Side-chain replacements in a nanobody against a HalOD1 domain

The target is a HalOD1 output domain-containing protein from Halomicrobium: MTDGHQSVASTVSPPDDPTLEYEREAEEPLVDAVVAAVGDATGTSVTDLQPLYSAVDPDALEALVESGGDVAIAFEYGSRRVVVDGERSVTVY

The starting binder is a nanobody of 113 residues: DVQLVESGGGLVQPGGSLRLSCAASESTVRLFLMAWYRQGPGEQRELVAVIRDDGKAEYADSVKGRFTISRDNAKNMVYLLMSNLRPEDTAVYYCNRLNRTPWGQGTQVTVSS

Computed backbone of the complex, before any changes:
Amino acid sequence: MTDGHQSVASTVSPPDDPTLEYEREAEEPLVDAVVAAVGDATGTSVTDLQPLYSAVDPDALEALVESGGDVAIAFEYGSRRVVVDGERSVTVY
Amino acid sequence: DVQLVESGGGLVQPGGSLRLSCAASESTVRLFLMAWYRQGPGEQRELVAVIRDDGKAEYADSVKGRFTISRDNAKNMVYLLMSNLRPEDTAVYYCNRLNRTPWGQGTQVTVSS
């Protein structure tokens, strides 16, 4: 008898535990929030981080999030995995 | 669309000081991390200083203790006070929102004995 657990084993990709979760303020630019969050998560001065444009096109990132869809975008920046969604969340792993 | 105009560059002797200014066309500039970059002859553009929207400032190691970035949100201005200038500080200096394009014309700083 199968129990009520019809699992498809959860296929959630297992990111490691996040180092930092940050909710953007309503008018806070996304690119700035990402750079600041990675700096804070790594203890690194923003001036010592690689330029964000070497990891992702900042204008394209903002345009995708502003499109208003349910969008989650993951990329590597500052030797960390960053996940951004349209709910004003920036997560650094 | 925010437009940014750099000014205040010039010719200065080693050990001298200059204050660069960056005038923004819109008050929305206050929402951004603002930065000064520089590009020396034959070099890549490099980030020199950043000021966060809350006023926290951060600097490249090459200018720490010599340069001070500041902002005046009431006037839509960003400044870079450069002290104890060295010949290697010779560059075109650009103001911009951090990690954004396009670039303005910049302002030339030449440190020459």
């Amino acid at each position: 008898m199968t129990d009520g657990h019809q699992s498809v084993a959860s296929t959630v990709s297992p990111p490691d535990d996040p180092t930092l979760e940050y909710e953007r303020e309503a008018e806070e630019p996304l690119v700035d929030a990402v750079v600041a969050a990675v700096g804070d998560a790594t203890g690194t001065s923003v001036t010592d981080l690689q330029p964000l444009y070497s990891a992702v096109d900042p204008d394209a990132l903002e345009a995708l999030v502003e499109s208003g869809g349910d969008v989650a975008i993951a990329f590597e920046y500052g030797s960390r995995r960053v996940v951004v969604d349209g709910e004003r969340s920036v997560t650094v792993y | 669309d925010v437009q940014l105009v750099e000014s205040g560059g010039g010719l200065v002797q080693p050990g001298g000081s200059l204050r660069l200014s960056c005038a923004a066309s819109e008050s929305t500039v206050r929402l951004f991390l603002m930065a000064w970059y520089r590009q020396g002859p034959g070099e890549q553009r490099e980030l020199v200083a950043v000021i966060r929207d809350d006023g926290k400032a951060e600097y490249a190691d090459s200018v720490k203790g010599r340069f001070t970035i500041s902002r005046d949100n009431a006037k839509n201005m960003v400044y870079l006070l450069m002290s104890n200038l060295r010949p290697e500080d010779t560059a075109v200096y650009y103001c911009n929102r951090l990690n954004r394009t396009p670039w303005g014309q910049g302002t030339q700083v030449t440190v020459s004995s």

Numbering runs sequentially along each chain, without an antibody scheme. The site is largely helical. On the target, acidic Asp32, Asp40 and Glu62 accompany nonpolar Pro29, Val35 and Val46, with Thr47 alongside. All structures and binding changes here are computed by a model, not measured. Each variant is compared with its parent, the best design up to that point.

L33V/L98N replaces the binder's Leu33 in CDR1, which lies against target Asp32 and hydrogen-bonds to it through the backbone, and Leu98 in CDR3, which rests on target Val35. Predicted binding is far weaker than the parent's. The variant cannot be placed reliably on the target. A shorter side chain at 33 or a polar one at 98 could each reduce nonpolar contact.

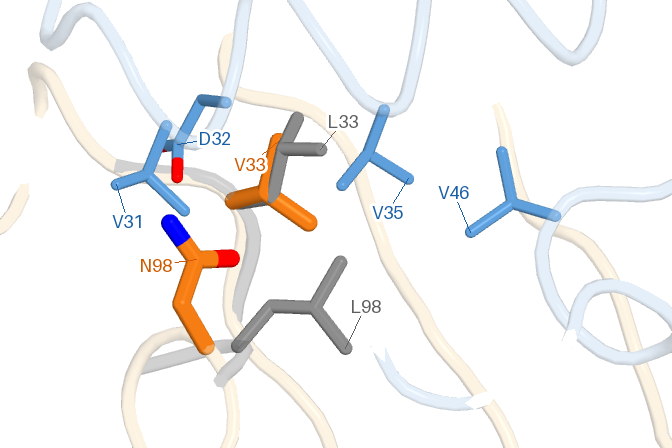
L33V/L98N overlaid on the parent's pose near target Asp32 and Val35, with old side chains gray, new ones orange and target residues blue. These views use one predicted model apiece and draw its polar contacts as dashes; the text follows the consensus of the predictions, so the two can differ.

E58I/Y59Q alters CDR2, where Glu58 contacts target Ser45 and Val46 and hydrogen-bonds to the Val46 backbone, while the backbone of Tyr59 bonds to target Thr47. The pair is predicted to lower affinity, and the binding geometry becomes uncertain. Isoleucine has no side-chain group to accept a hydrogen bond, which may explain part of the loss.

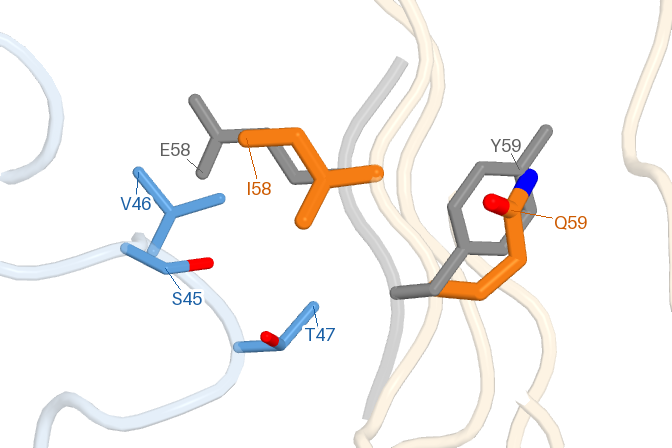
E58I/Y59Q beside target Ser45, Val46 and Thr47.

F32M/L98G takes the binder's Phe32 off target Pro29 and its Leu98 off target Val35. The computed result is a large loss, with no dependable pose. Methionine lacks a flat ring to lay against proline, and glycine leaves nothing to cover the valine, so either could be responsible.

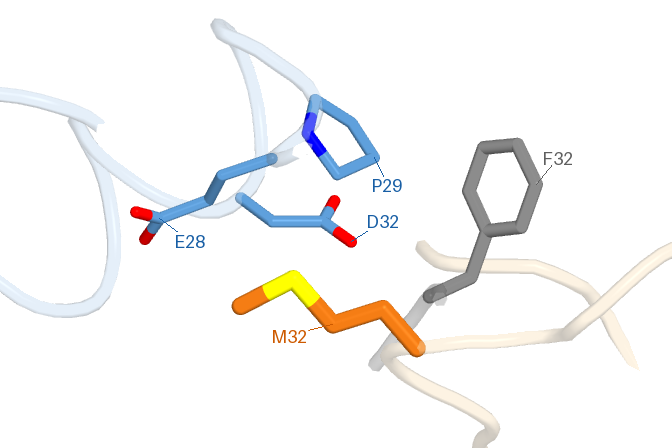
F32M overlaid on the parent's pose near target Glu28, Pro29 and Asp32.

V50I/R100L changes Val50 in CDR2, which sits against target Val46 and Thr47, and Arg100 in CDR3, which forms salt bridges with target Asp32 and Glu62. Modelled binding falls far below the parent's, and no clear arrangement emerges. Leucine cannot pair with those acids, though crowding by the larger Ile50 is also possible.

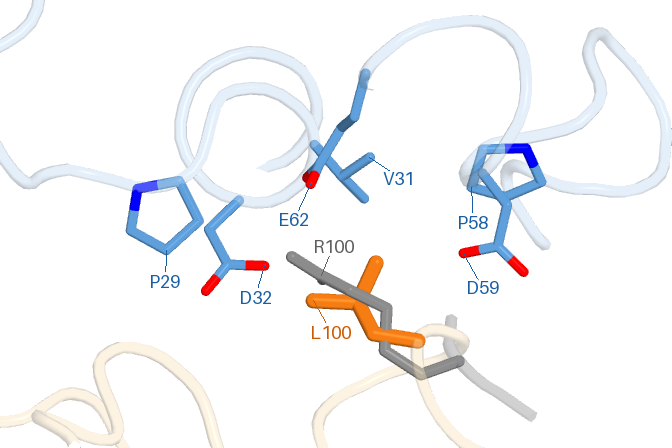
R100L overlaid on the parent's pose near target Val31, Asp32 and Glu62.

V50Q/N99Q changes the same Val50 along with Asn99 in CDR3, which only grazes target Val35, Pro51, Leu52, Tyr53 and Pro58. These replacements are expected to weaken affinity sharply, and the model settles on no pose. A polar amide may suit the Val46 surface poorly, or the longer side chain at 99 may not fit.

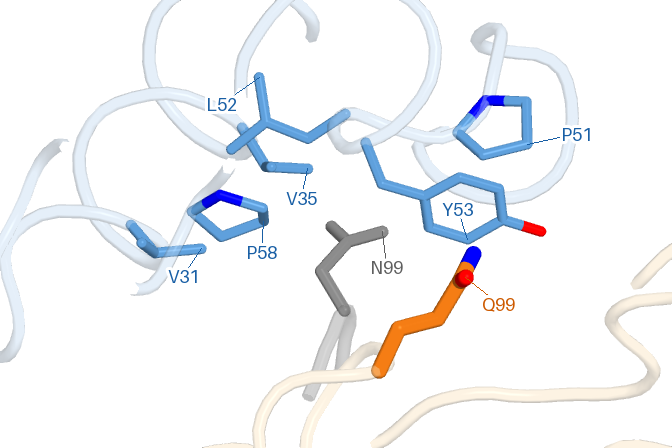
N99Q overlaid on the parent's pose near target Val35, Pro51, Leu52 and Tyr53.

F32P changes only the binder ring that lies on target Pro29. The prediction is a large loss, and the complex is left unresolved. Proline removes the aromatic face and constrains the backbone just before the hydrogen bond made by Leu33, and both effects could matter.

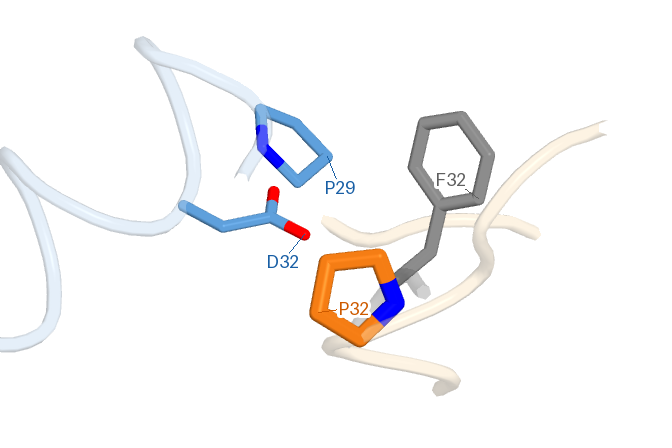
F32P overlaid on the parent's pose near target Pro29 and Asp32.

T101L replaces a CDR3 threonine that makes no consistent contact with the target. Computed binding is weaker than the parent's, and the placement is unreliable. The contacts do not explain this result.

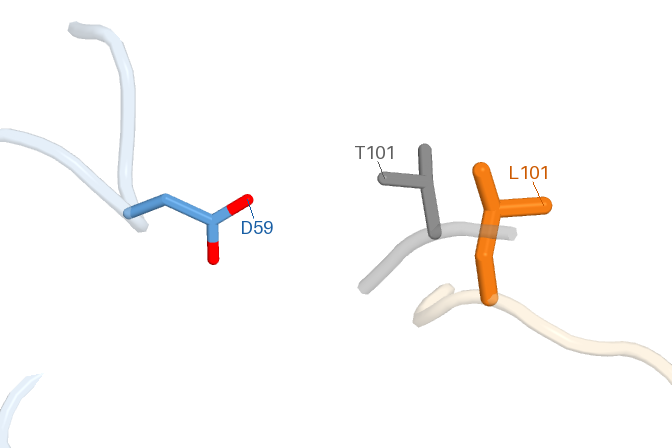
T101L with target Asp59.

L33N/E58T changes the binder's Leu33, against target Asp32, and Glu58, against target Ser45 and Val46. The pair is predicted to compromise affinity severely, leaving no trustworthy pose. Asparagine gives up nonpolar bulk, and threonine is probably too short to reach the Val46 backbone as glutamate does.

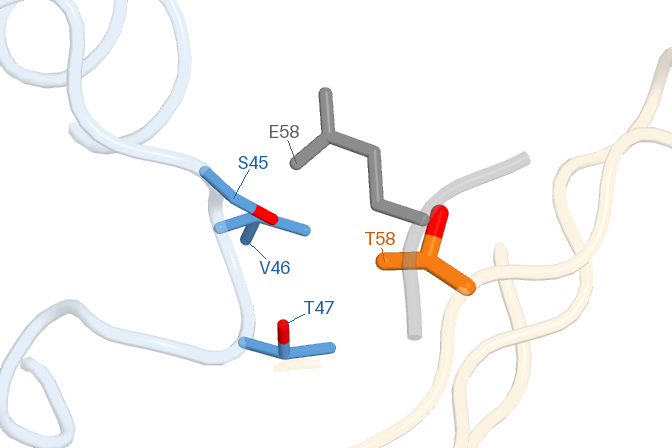
E58T beside target Ser45, Val46 and Thr47.

T28S/K56R is also made on the starting design, where neither Thr28 in CDR1 nor Lys56 in CDR2 touches the target consistently. The modelled result is a gain, and this variant becomes the parent. Ser28 remains out of steady contact, while Arg56 forms a salt bridge with target Asp40. Arginine's longer reach and broad charged tip offer a plausible reason, although the two replacements are not separated.

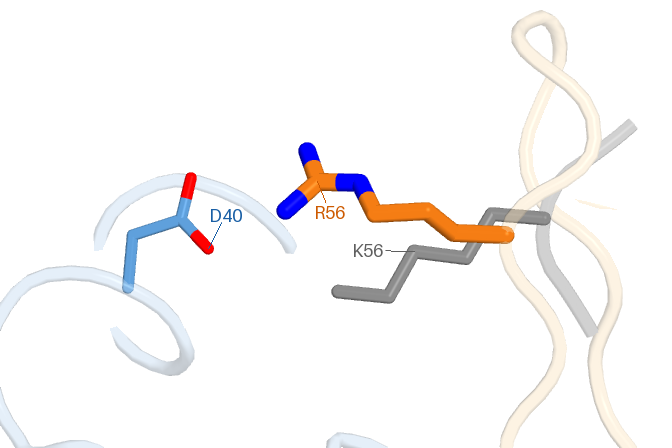
K56R with target Asp40.

Y59T/R100Y changes the binder's Tyr59, with its backbone bond to target Thr47, and Arg100, which in this parent lies on target Val31 and pairs with target Asp32. Predicted binding is weaker than the parent's. Thr59 only brushes Thr47, and Tyr100 hardly reaches Asp32. Losing both the hydrogen bond and the salt bridge probably accounts for the decline.

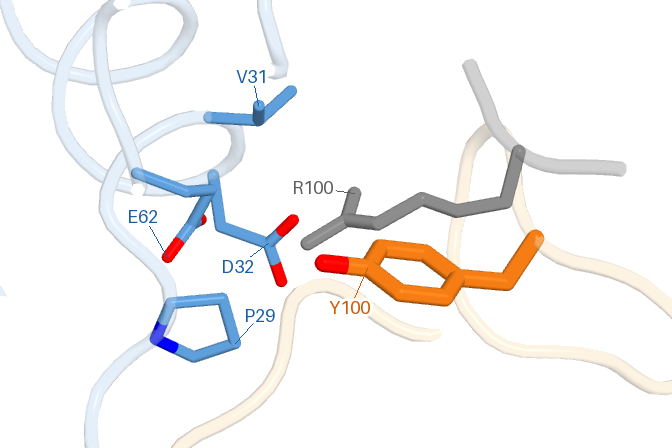
R100Y near target Pro29, Val31, Asp32 and Glu62.

L31N/L98F replaces Leu31 in CDR1, which leans on target Glu27, and Leu98, on target Val35. The pair is expected to reduce affinity, and the pose is uncertain. Asparagine offers less nonpolar surface at 31, and phenylalanine may be too bulky at 98. None of the replacements at 98 is made alone, so a need for leucine there is only suggested.

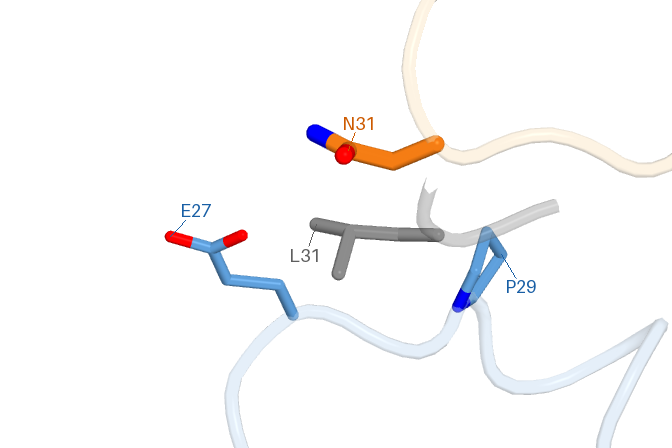
L31N near target Glu27 and Pro29.

E58I now appears by itself, removing the binder glutamate that contacts target Ser45 and bonds to the Val46 backbone. The computed result is a loss, again without a reliable pose. This replacement is therefore unfavorable even with Tyr59 intact. As with threonine, the likely shortcoming is the absence of a hydrogen-bond acceptor with enough reach.

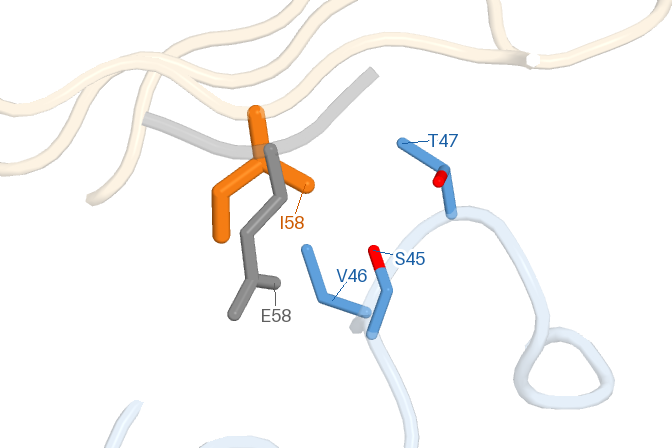
E58I beside target Ser45, Val46 and Thr47.

F32Y/N99D changes the binder's Phe32, on target Pro29, and Asn99, in faint contact with target Val31, Val35, Pro51 and Leu52. Modelled binding is stronger than the parent's, and both replacements are carried forward. Tyr32 keeps the Pro29 contact. Asp99 settles against target Pro51 and Tyr53 and hydrogen-bonds to the Leu52 backbone. A carboxylate is a good acceptor for a backbone amide, which may explain the gain, but the tyrosine could contribute too.

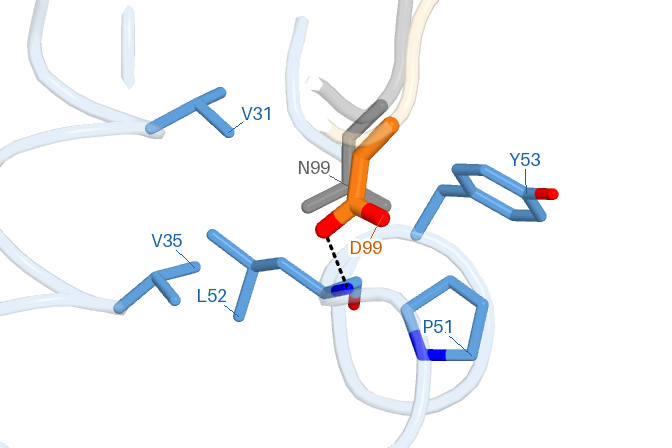
N99D near target Val35, Pro51, Leu52 and Tyr53.

Y32L replaces the binder's new tyrosine, which lies on target Pro29. It is predicted to cut affinity sharply, even though Leu32 still touches Pro29. The binder's Leu31 loses its contact with target Glu27. Arg100 gains a salt bridge with target Glu62, and the binder's Asp53 is no longer close to the like-charged target Glu28, but these do not compensate. A flat ring probably seats CDR1 on the proline better than a branched chain does.

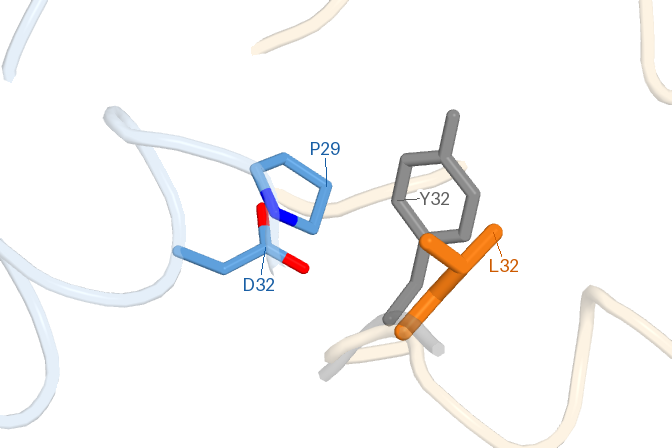
Y32L near target Pro29 and Asp32.

Y32R puts a positive charge in place of the same ring on target Pro29. The prediction is a large loss, with no settled pose. Although the target is acidic nearby, charge seems a poor substitute for an aromatic face, in keeping with the results for leucine, proline and methionine.

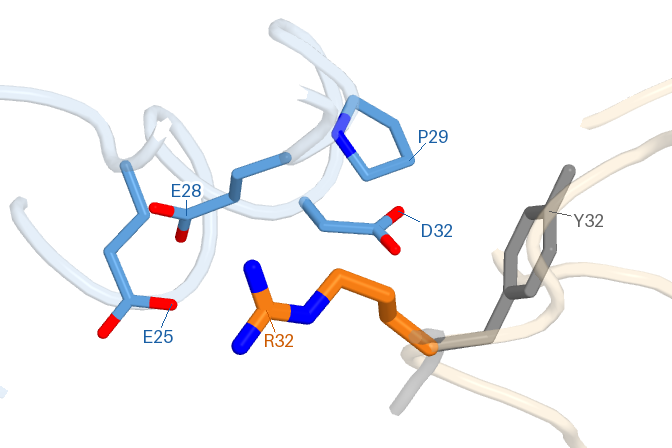
Y32R near target Glu25, Glu28, Pro29 and Asp32.

R56K/R100M removes two binder arginines: Arg56, paired with target Asp40, and Arg100, which lies on target Val31 and pairs with target Asp32. Computed binding is far weaker than the parent's. Lys56 makes no lasting contact, and Met100 rests on target Val31 and Pro58 without a salt bridge. The binder's Arg97 pairs with Asp32 instead, and its Glu58 gains a hydrogen bond to target Ser45. The original charge pairs appear to be worth more than these substitutes, though their separate shares are unknown.

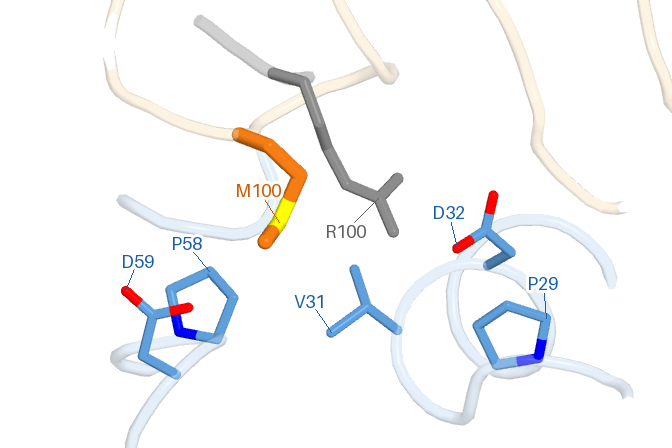
R100M near target Val31, Asp32 and Pro58.

L33F enlarges the binder's Leu33, which in this parent contacts target Asp32 and Val35 and bonds to Asp32 through its backbone. The replacement is predicted to boost affinity greatly, and it is kept. Phe33 retains that bond and lies against target Asp32 and Ala36. The binder's Glu58 gains a hydrogen bond to target Ser45, and Asp99 closes onto target Leu52. Meanwhile, the binder's Arg52 loses contact with target Ala36 and Asp40, and its Asp53 moves clear of target Glu28. The ring probably fills space beside the small alanine, consistent with the losses in variants carrying the smaller valine or asparagine.

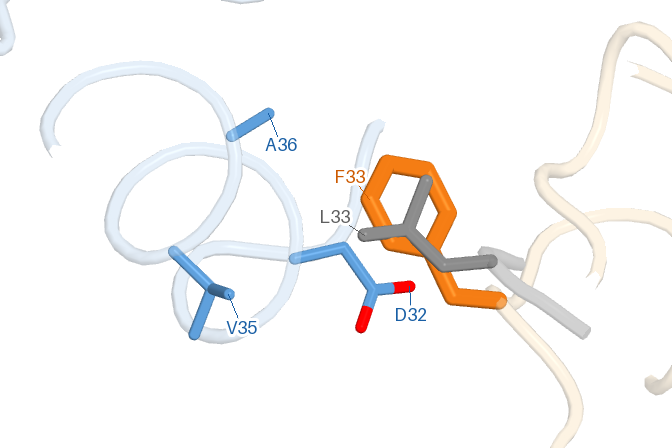
L33F against target Asp32, Val35 and Ala36.

The best design overall carries T28S/Y32 and Phe33 in CDR1, Arg56 in CDR2 and Asp99 in CDR3, or T28S/F32Y/L33F/K56R/N99D in full. Its interface is modelled with confidence, and its predicted binding is far stronger than that of the starting nanobody: DVQLVESGGGLVQPGGSLRLSCAASESSVRLYFMAWYRQGPGEQRELVAVIRDDGRAEYADSVKGRFTISRDNAKNMVYLLMSNLRPEDTAVYYCNRLDRTPWGQGTQVTVSS

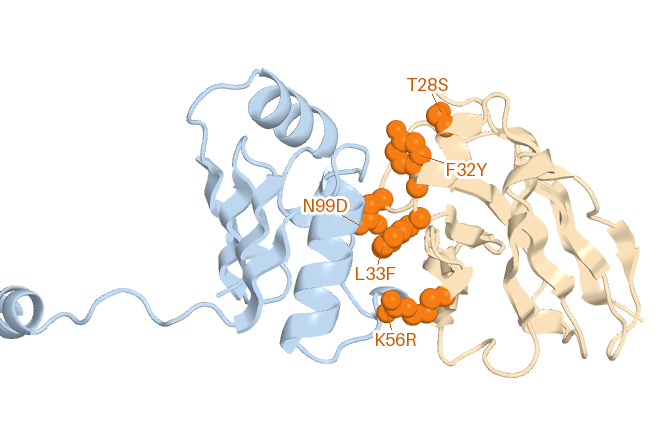
The final complex, with the target pale blue, the binder pale orange and side chains that differ from the start shown as orange spheres.

The predictions favor aromatic side chains at binder positions 32 and 33: tyrosine or phenylalanine on target Pro29, and phenylalanine against target Asp32 and Ala36. They also favor glutamate at 58, reaching target Ser45 and the Val46 backbone. Single replacements support all three preferences.

The evidence elsewhere comes from paired replacements and is less firm. In CDR3 it favors Leu98 on target Val35, Asp99 at the target's Leu52 backbone, and Arg100 across target Val31, Asp32 and Glu62. It supports keeping the binder's Leu31 against target Glu27 and Pro29, and its Val50 and Tyr59 at target Val46 and Thr47. Arg56 belongs to an improved variant, but its salt bridge with target Asp40 is not among the final design's contacts.

The predictions argue against nonaromatic residues at binder position 32, smaller ones at 33, loss of the carboxylate at 58 and uncharged ones at 100. They also favor leaving Thr101 in place over a leucine, despite its lack of steady contact with the target.